Q: What surface does this 63-residue minibinder cover on its target, a type II toxin-antitoxin system PemK/MazF family toxin from Agaricineae?

The target is: MDATHLSQVRIGYVMMAKPKHFEPRPPNSTTIGQHPVVVLTGPDADGKVRVASMSHRHPDNPPQRAASYYNLPVDPVKGEGTISIGTPKIIHFSLLKPTNPQTMMSGQDFARLKADILQHHPGCL

The starting binder is: SFAKYGLNSPFAYPSYEEDREIVAELRRVARERGLGAEALMRFVEEEGLSLIYDEEDVLEILA

Predicted structure:
């Protein structure tokens, strides 16, 4: 697996991450495959970023909002996913992978997402 | 068959439950057929799962 360069990790972008790399790791989880996240912060001194995870159906890390609420991508076959507005997950930037095509939230939608997260967890960003 | 999960397009991803199910099924297939890492990765590609699972994941499934 090729390490992701720091310049590829961008705030407000949808990227792919494996839940096994989250801090905290999801409980009782053998979830190891790629799942989308939104990058909320740049990396700290240890290279860690905060992300909002996306999921289908019984998502980890409530509360959740429909992906379409923030104009996030919805696959026509798999259907509507959700994004967590709960406590962000922490992950090292090198473990994030870009999407193809690259997907960036609009500034307005990203600001709404951040505001919703901060309303539930002040100071988490 | 893994086609039921619909994971062969760029914006498709599994639910956490589907991820667990797929991993368990891949592990079972590998054990039943005696697949090593390269053969299991080839199987993952043939089943349309390679956007979601890579060589690192295959190694973890086999461990």
């Amino acid at each position: 697996m090729d390490a992701t360069h720091l310049s590829q990790v961008r705030i407000g972008y949808v990227m792919m991450a494996k839940p096994k790399h989250f801090e905290p790791r999801p409980p009782n989880s053998t979830t190891i495959g790629q799942h989308p996240v939104v990058v909320l912060t740049g990396p700290d001194a240890d290279g860690k970023v905060r992300v909002a995870s996306m999921s289908h159906r019984h998502p980890d890390n409530p509360p959740q909002r429909a992906a379409s609420y923030y104009n996030l991508p919805v696959d026509p076959v798999k259907g509507e996913g959700t994004i967590s507005i709960g406590t962000p997950k922490i992950i090292h930037f090198s473990l994030l992978k870009p999407t193809n095509p690259q997907t960036m939230m609009s500034g307005q939608d990203f600001a709404r997402l951040k505001a919703d997260i901060l309303q539930h967890h002040p100071g988490c960003l | 068959s893994f086609a039921k999960y619909g994971l062969n397009s760029p914006f498709a991803y599994p639910s956490y439950e589907e991820d667990r199910e797929i991993v368990a099924e891949l592990r079972r297939v590998a054990r039943e057929r005696g697949l090593g890492a390269e053969a299991l990765m080839r199987f993952v590609e043939e089943e349309g799962l390679s956007l979601i699972y890579d060589e690192e994941d295959v190694l973890e499934i086999l461990a």

A: Mostly loops and strands, including the target's Thr30 to Pro36 stretch, Lys18 and Lys20, and the loop bearing Asp75 and Lys78. All structures and binding changes here are computed predictions, not observations.

Q: Call the best design so far the template. Binder loop residue Pro14 hydrogen-bonds through its backbone to target His35, while Glu17 in helix 1 has no steady contact. Do P14K and E17Q make the binder less effective?

A: Yes, far less, in the prediction. Lys14 bonds to target Gln34 and His35, but binder Tyr13 loses its bond to target Ser55. Proline may shape the loop, though the two mutations aren't separated.

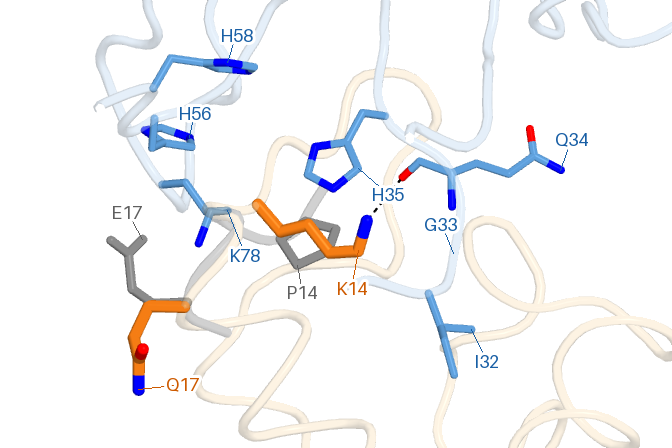
P14K and E17Q near target Gln34 and His35, with old side chains gray, new ones orange and target residues blue. These views use one predicted model apiece and draw its polar contacts as dashes; the text goes by what most predictions agree on, which may be fewer bonds.

Q: The binder's loop residue Ala12 rests against target Asp75. Does A12Y leave affinity intact?

A: No, predicted affinity drops. Tyr12 also reaches target Pro76 and Val77, but binder Ser9 and Tyr13 lose hydrogen bonds, suggesting that the bulk displaces the loop.

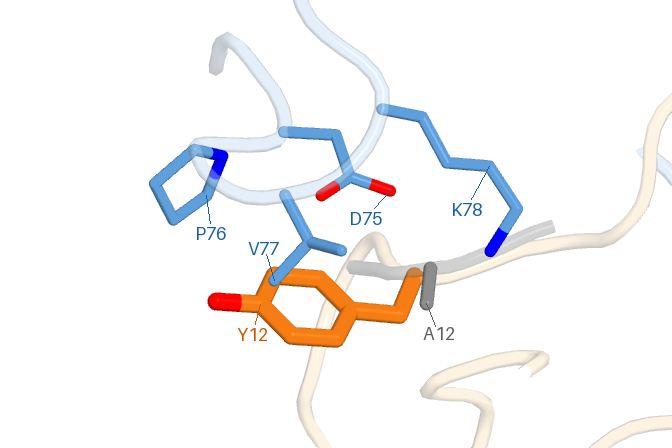
A12Y beside target Asp75, Pro76 and Val77.

Q: Binder Phe11, in the loop, touches target Pro73; Tyr16, in helix 1, touches target Pro19, Thr31, His35 and Asp60. Do F11L and Y16S raise, lower or preserve binding?

A: They lower predicted binding. Leu11 keeps the Pro73 contact, whereas Ser16 only grazes Thr31, so the missing tyrosine ring may contribute.

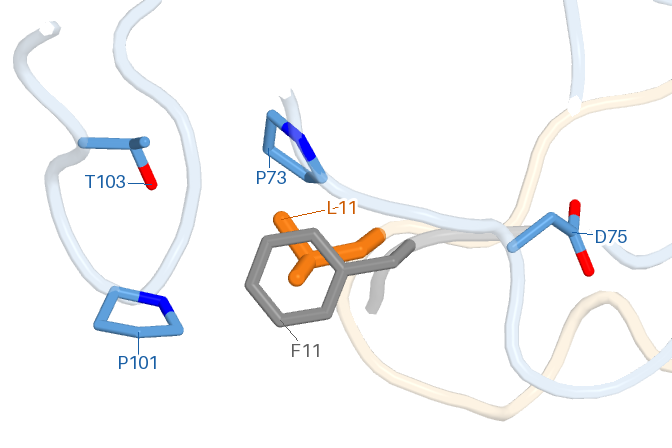
F11L near target Pro73, Pro101 and Thr103.

Q: P14S alone replaces the proline bonded to target His35. True or false: this design and the template bind about equally?

A: False; it is predicted to bind worse. Ser14's backbone bonds to target Ser55 and His56 instead. Both proline replacements cost binder Tyr13 its Ser55 bond, consistent with a rigid ring organizing the loop.

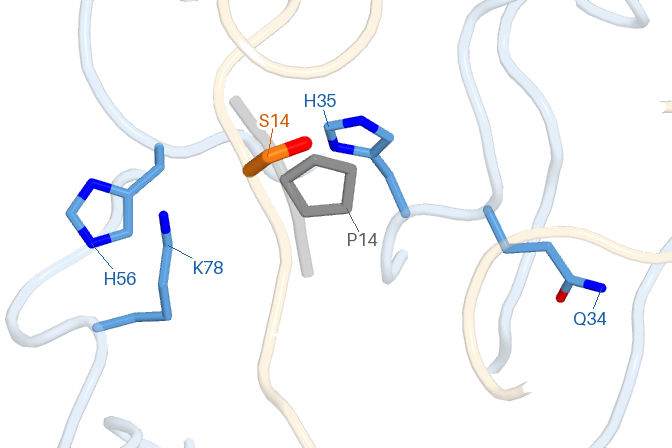
P14S near target His35 and His56.

Q: I'm considering ordering Y16Q with D54E, changing the ring against target Pro19 and His35 and a loop aspartate paired with target Lys18. Better or worse than the template?

A: Worse, as modelled. Glu54 forms salt bridges with target Lys18 and Lys97, but Gln16 merely brushes target Asn28 through Thr31. The added bridge perhaps cannot replace aromatic packing.

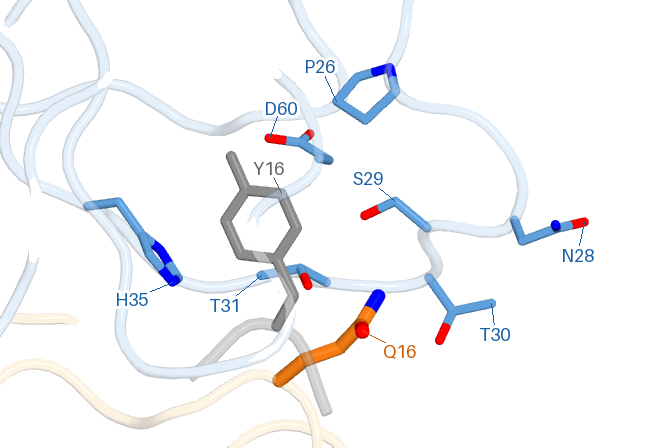
Y16Q near target Asn28, Thr31 and His35.

Q: Binder Glu21 in helix 1 has no steady contact, and loop residue Leu51 hardly reaches target Gln34. Would E21R with L51Q be preferred over the template?

A: Yes, it is predicted to bind better and becomes the template. Arg21 and Gln51 engage the target no more than their predecessors, so contacts don't explain the gain.

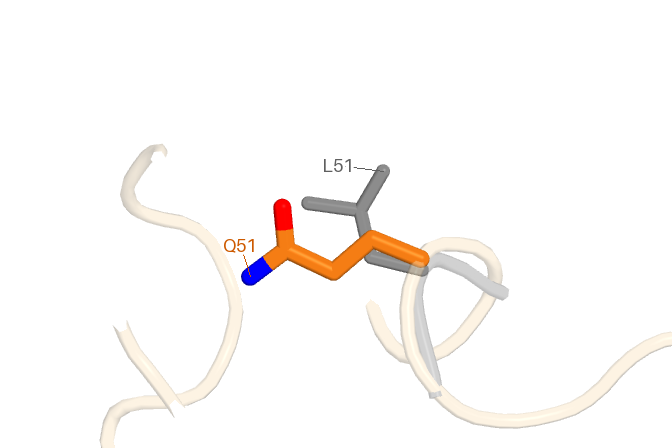
L51Q, with no target residue close enough to draw.

Q: Binder loop residue Ile52 lies against target Gly33 and pairs backbones with Gln34. Does I52N, with Y16P removing the ring against target His35, make the binder less effective?

A: Yes, computed binding falls sharply. Asn52 keeps the backbone pairing but loses the Gly33 packing, and Pro16 touches only target Thr31. Lost packing at either site could be responsible.

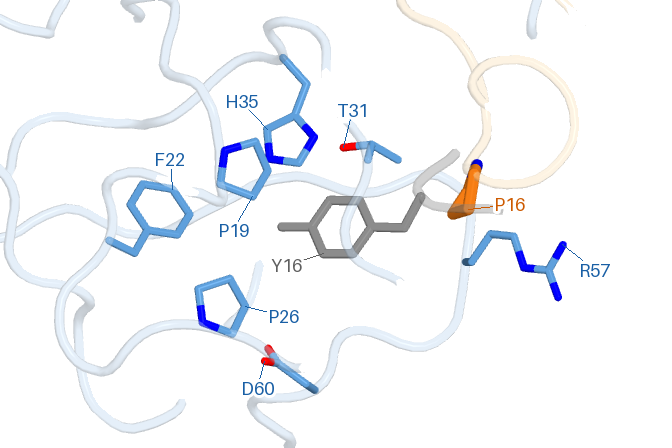
Y16P near target Pro19, Thr31 and His35.

Q: Binder Asp19 in helix 1 touches target Thr31 and His35 and hydrogen-bonds to the backbone of Ile32 and Gly33. Does affinity survive D19T?

A: No, predicted affinity drops steeply. Thr19 only skims Thr31 and Ile32, and binder Tyr16 loses packing too. A carboxylate probably suits these backbone amides better than a short, neutral side chain.

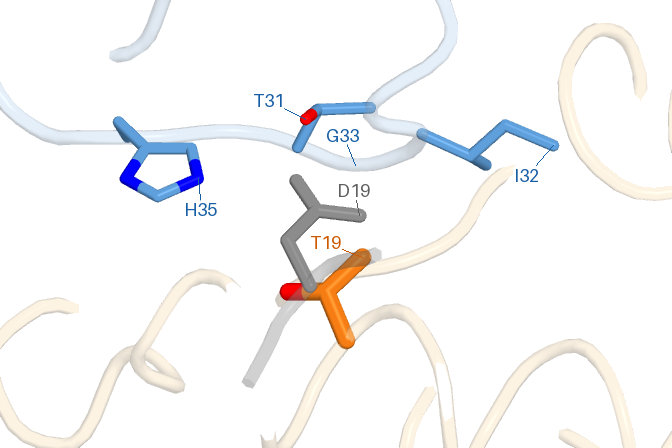
D19T beside target Thr31, Ile32, Gly33 and His35.

Q: Binder Val23, also in helix 1, touches target Ile32. Does V23S raise, lower or preserve binding?

A: It raises predicted binding and joins the template. Ser23 still touches Ile32, and binder Glu60 now does too. The smaller side chain may let this target loop settle more comfortably.

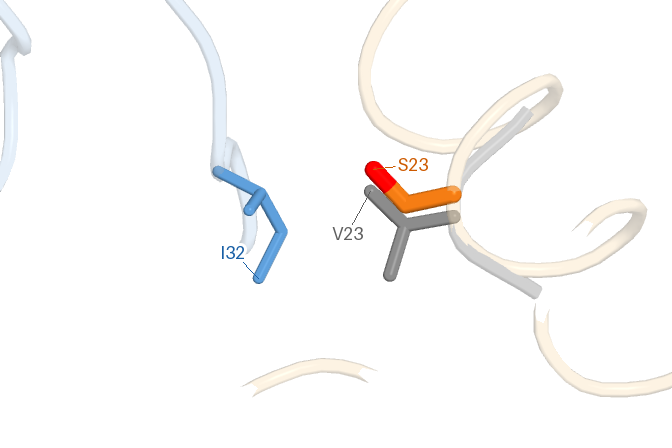
V23S beside target Ile32.

Q: I52D puts an acid where the binder meets target Gly33 and Gln34. This design and the template bind about equally: true or false?

A: False; its modelled binding is far worse. Asp52 loses both the packing and the backbone pairing. Shielding a charge from water here is probably costly.

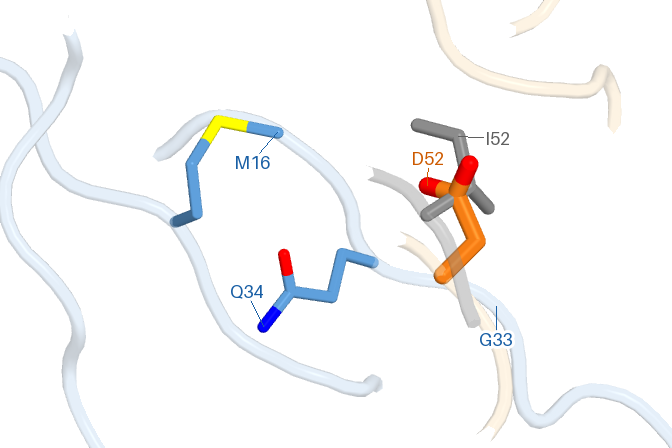
I52D near target Met16, Gly33 and Gln34.

Q: In binder helix 3, Asp57 forms salt bridges with target Lys18 and Lys20, and both it and Ile61 touch target Ile32. If I order D57N with I61V, should I expect better or worse binding?

A: Expect much worse. Asn57 hydrogen-bonds to Lys18 and the Ile32 backbone but forms no salt bridges, while Val61 only grazes target Thr31. Lost charge and reduced packing may both matter.

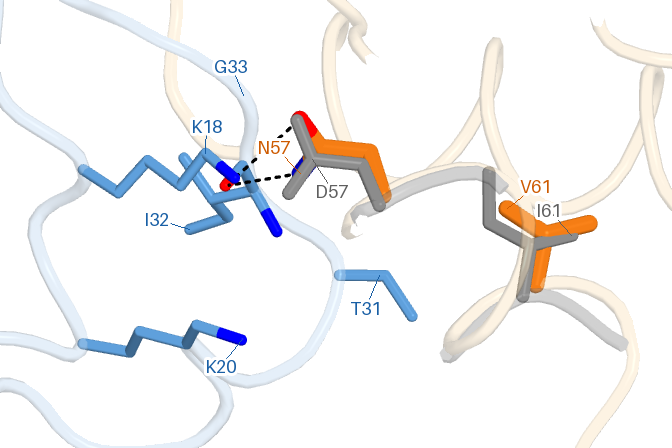
D57N and I61V near target Lys18, Lys20 and Ile32.

Q: Binder Leu59 in helix 3 makes no lasting target contact. Would L59A be preferred over the template?

A: Yes, predicted binding improves, and it is carried forward. Ala59 has no steady contact either. Elsewhere, binder Tyr13 gains target His35 and binder Arg20 bonds to target Asn28, while other contacts disappear. The effect is presumably indirect.

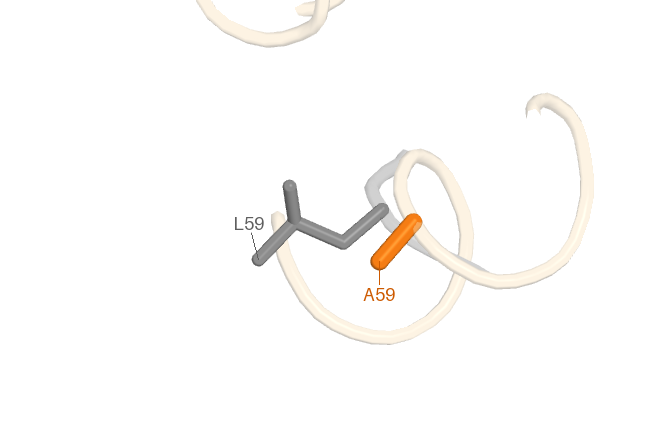
L59A, with no target residue within drawing range.

Q: Binder Glu56 in helix 3 now pairs with target Lys18 and hydrogen-bonds to His21. Does E56N make the binder less effective?

A: Yes, according to the prediction. Asn56 holds neither partner, probably because it is shorter and uncharged.

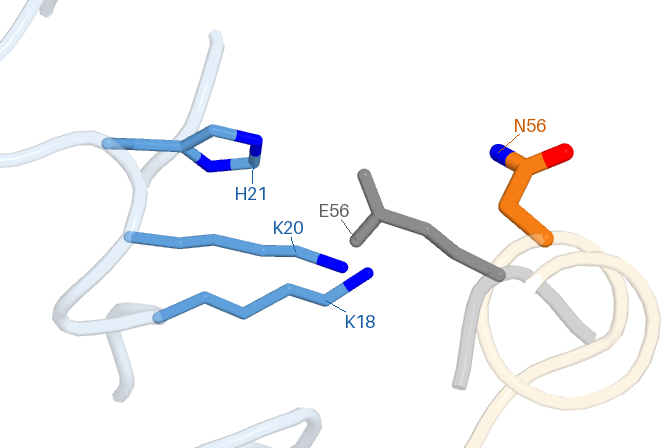
E56N near target Lys18, Lys20 and His21.

Q: Binder Asp19 now bonds to target Gly33 and His35, and binder Glu56 to target Lys18 and His21. Do D19E and E56D, which keep both charges, leave affinity intact?

A: No, computed affinity falls greatly. Glu19 keeps its partners, but Asp56 scarcely reaches target Lys18 and Lys20, and binder Arg20 loses contacts. Length apparently matters at one or both positions.

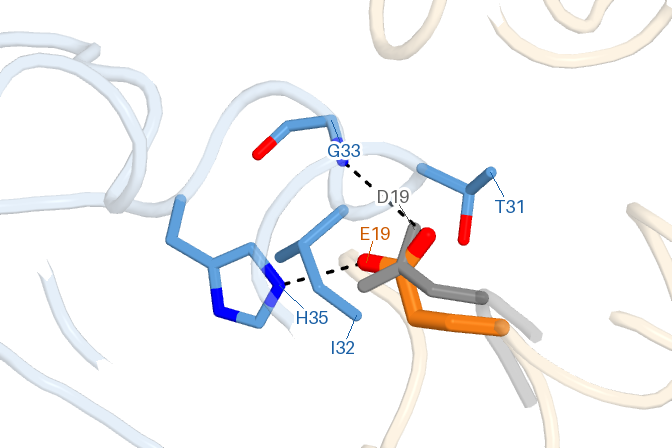
D19E beside target Ile32, Gly33 and His35.

Q: Binder loop residue Leu7 leans on target Lys78. Does L7I raise, lower or preserve binding?

A: It lowers predicted binding. Ile7 has no steady contact, suggesting that leucine's branching better fits the lysine's hydrocarbon stem.

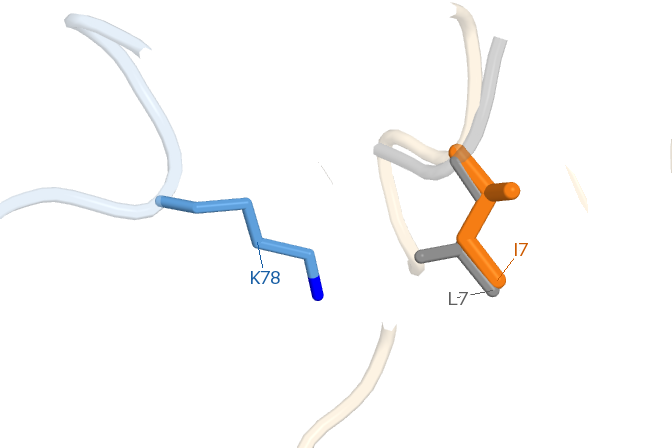
L7I near target Lys78.

Q: L7G removes that side chain from target Lys78, and Y53F alters a binder loop residue lying on target Gly33. True or false: binding stays about equal?

A: False; it is predicted to be far worse. Phe53 keeps its contact, but Gly7 has none, and binder Tyr5 and Ser9 lose hydrogen bonds. Glycine may loosen the loop, although Y53F could contribute.

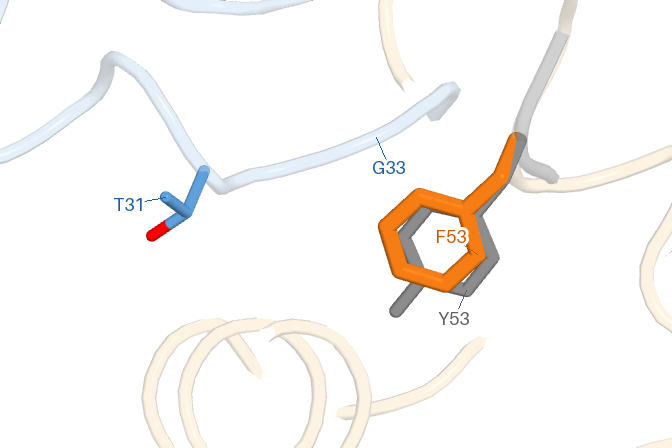
Y53F near target Thr31 and Gly33.

Q: Which design is best overall?

A: The one carrying E21R, V23S, L51Q and L59A, predicted to bind far better than the start, with a confidently modelled interface. Its sequence is: SFAKYGLNSPFAYPSYEEDRRISAELRRVARERGLGAEALMRFVEEEGLSQIYDEEDVAEILA

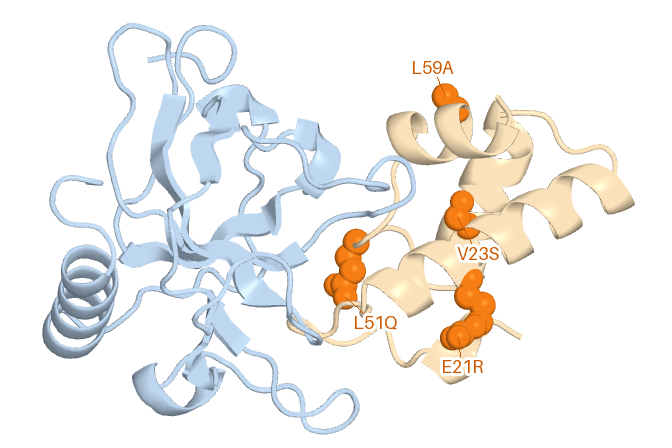
The final complex, with the target pale blue, the binder pale orange and the mutated side chains as orange spheres.

Q: What does this target want from a binder?

A: The predictions favor acids of suitable reach: binder Asp19 at target Gly33 and His35, and binder Asp54, Glu56 and Asp57 around target Lys18 and Lys20. They favor hydrophobic Leu7 against target Lys78 and Ile52 against target Gly33, plus a binder loop keeping small Ala12 and rigid Pro14 around Tyr13, which packs against target Pro36 and Met54 through His56. An aromatic ring at binder position 16 looks useful, though it is never changed alone.

They disfavor added bulk at binder position 12, an acid at 52, and neutral replacements for Asp19 or Glu56. The predicted gains come at the edge of the interface or away from it, with the main anchoring side chains left in place.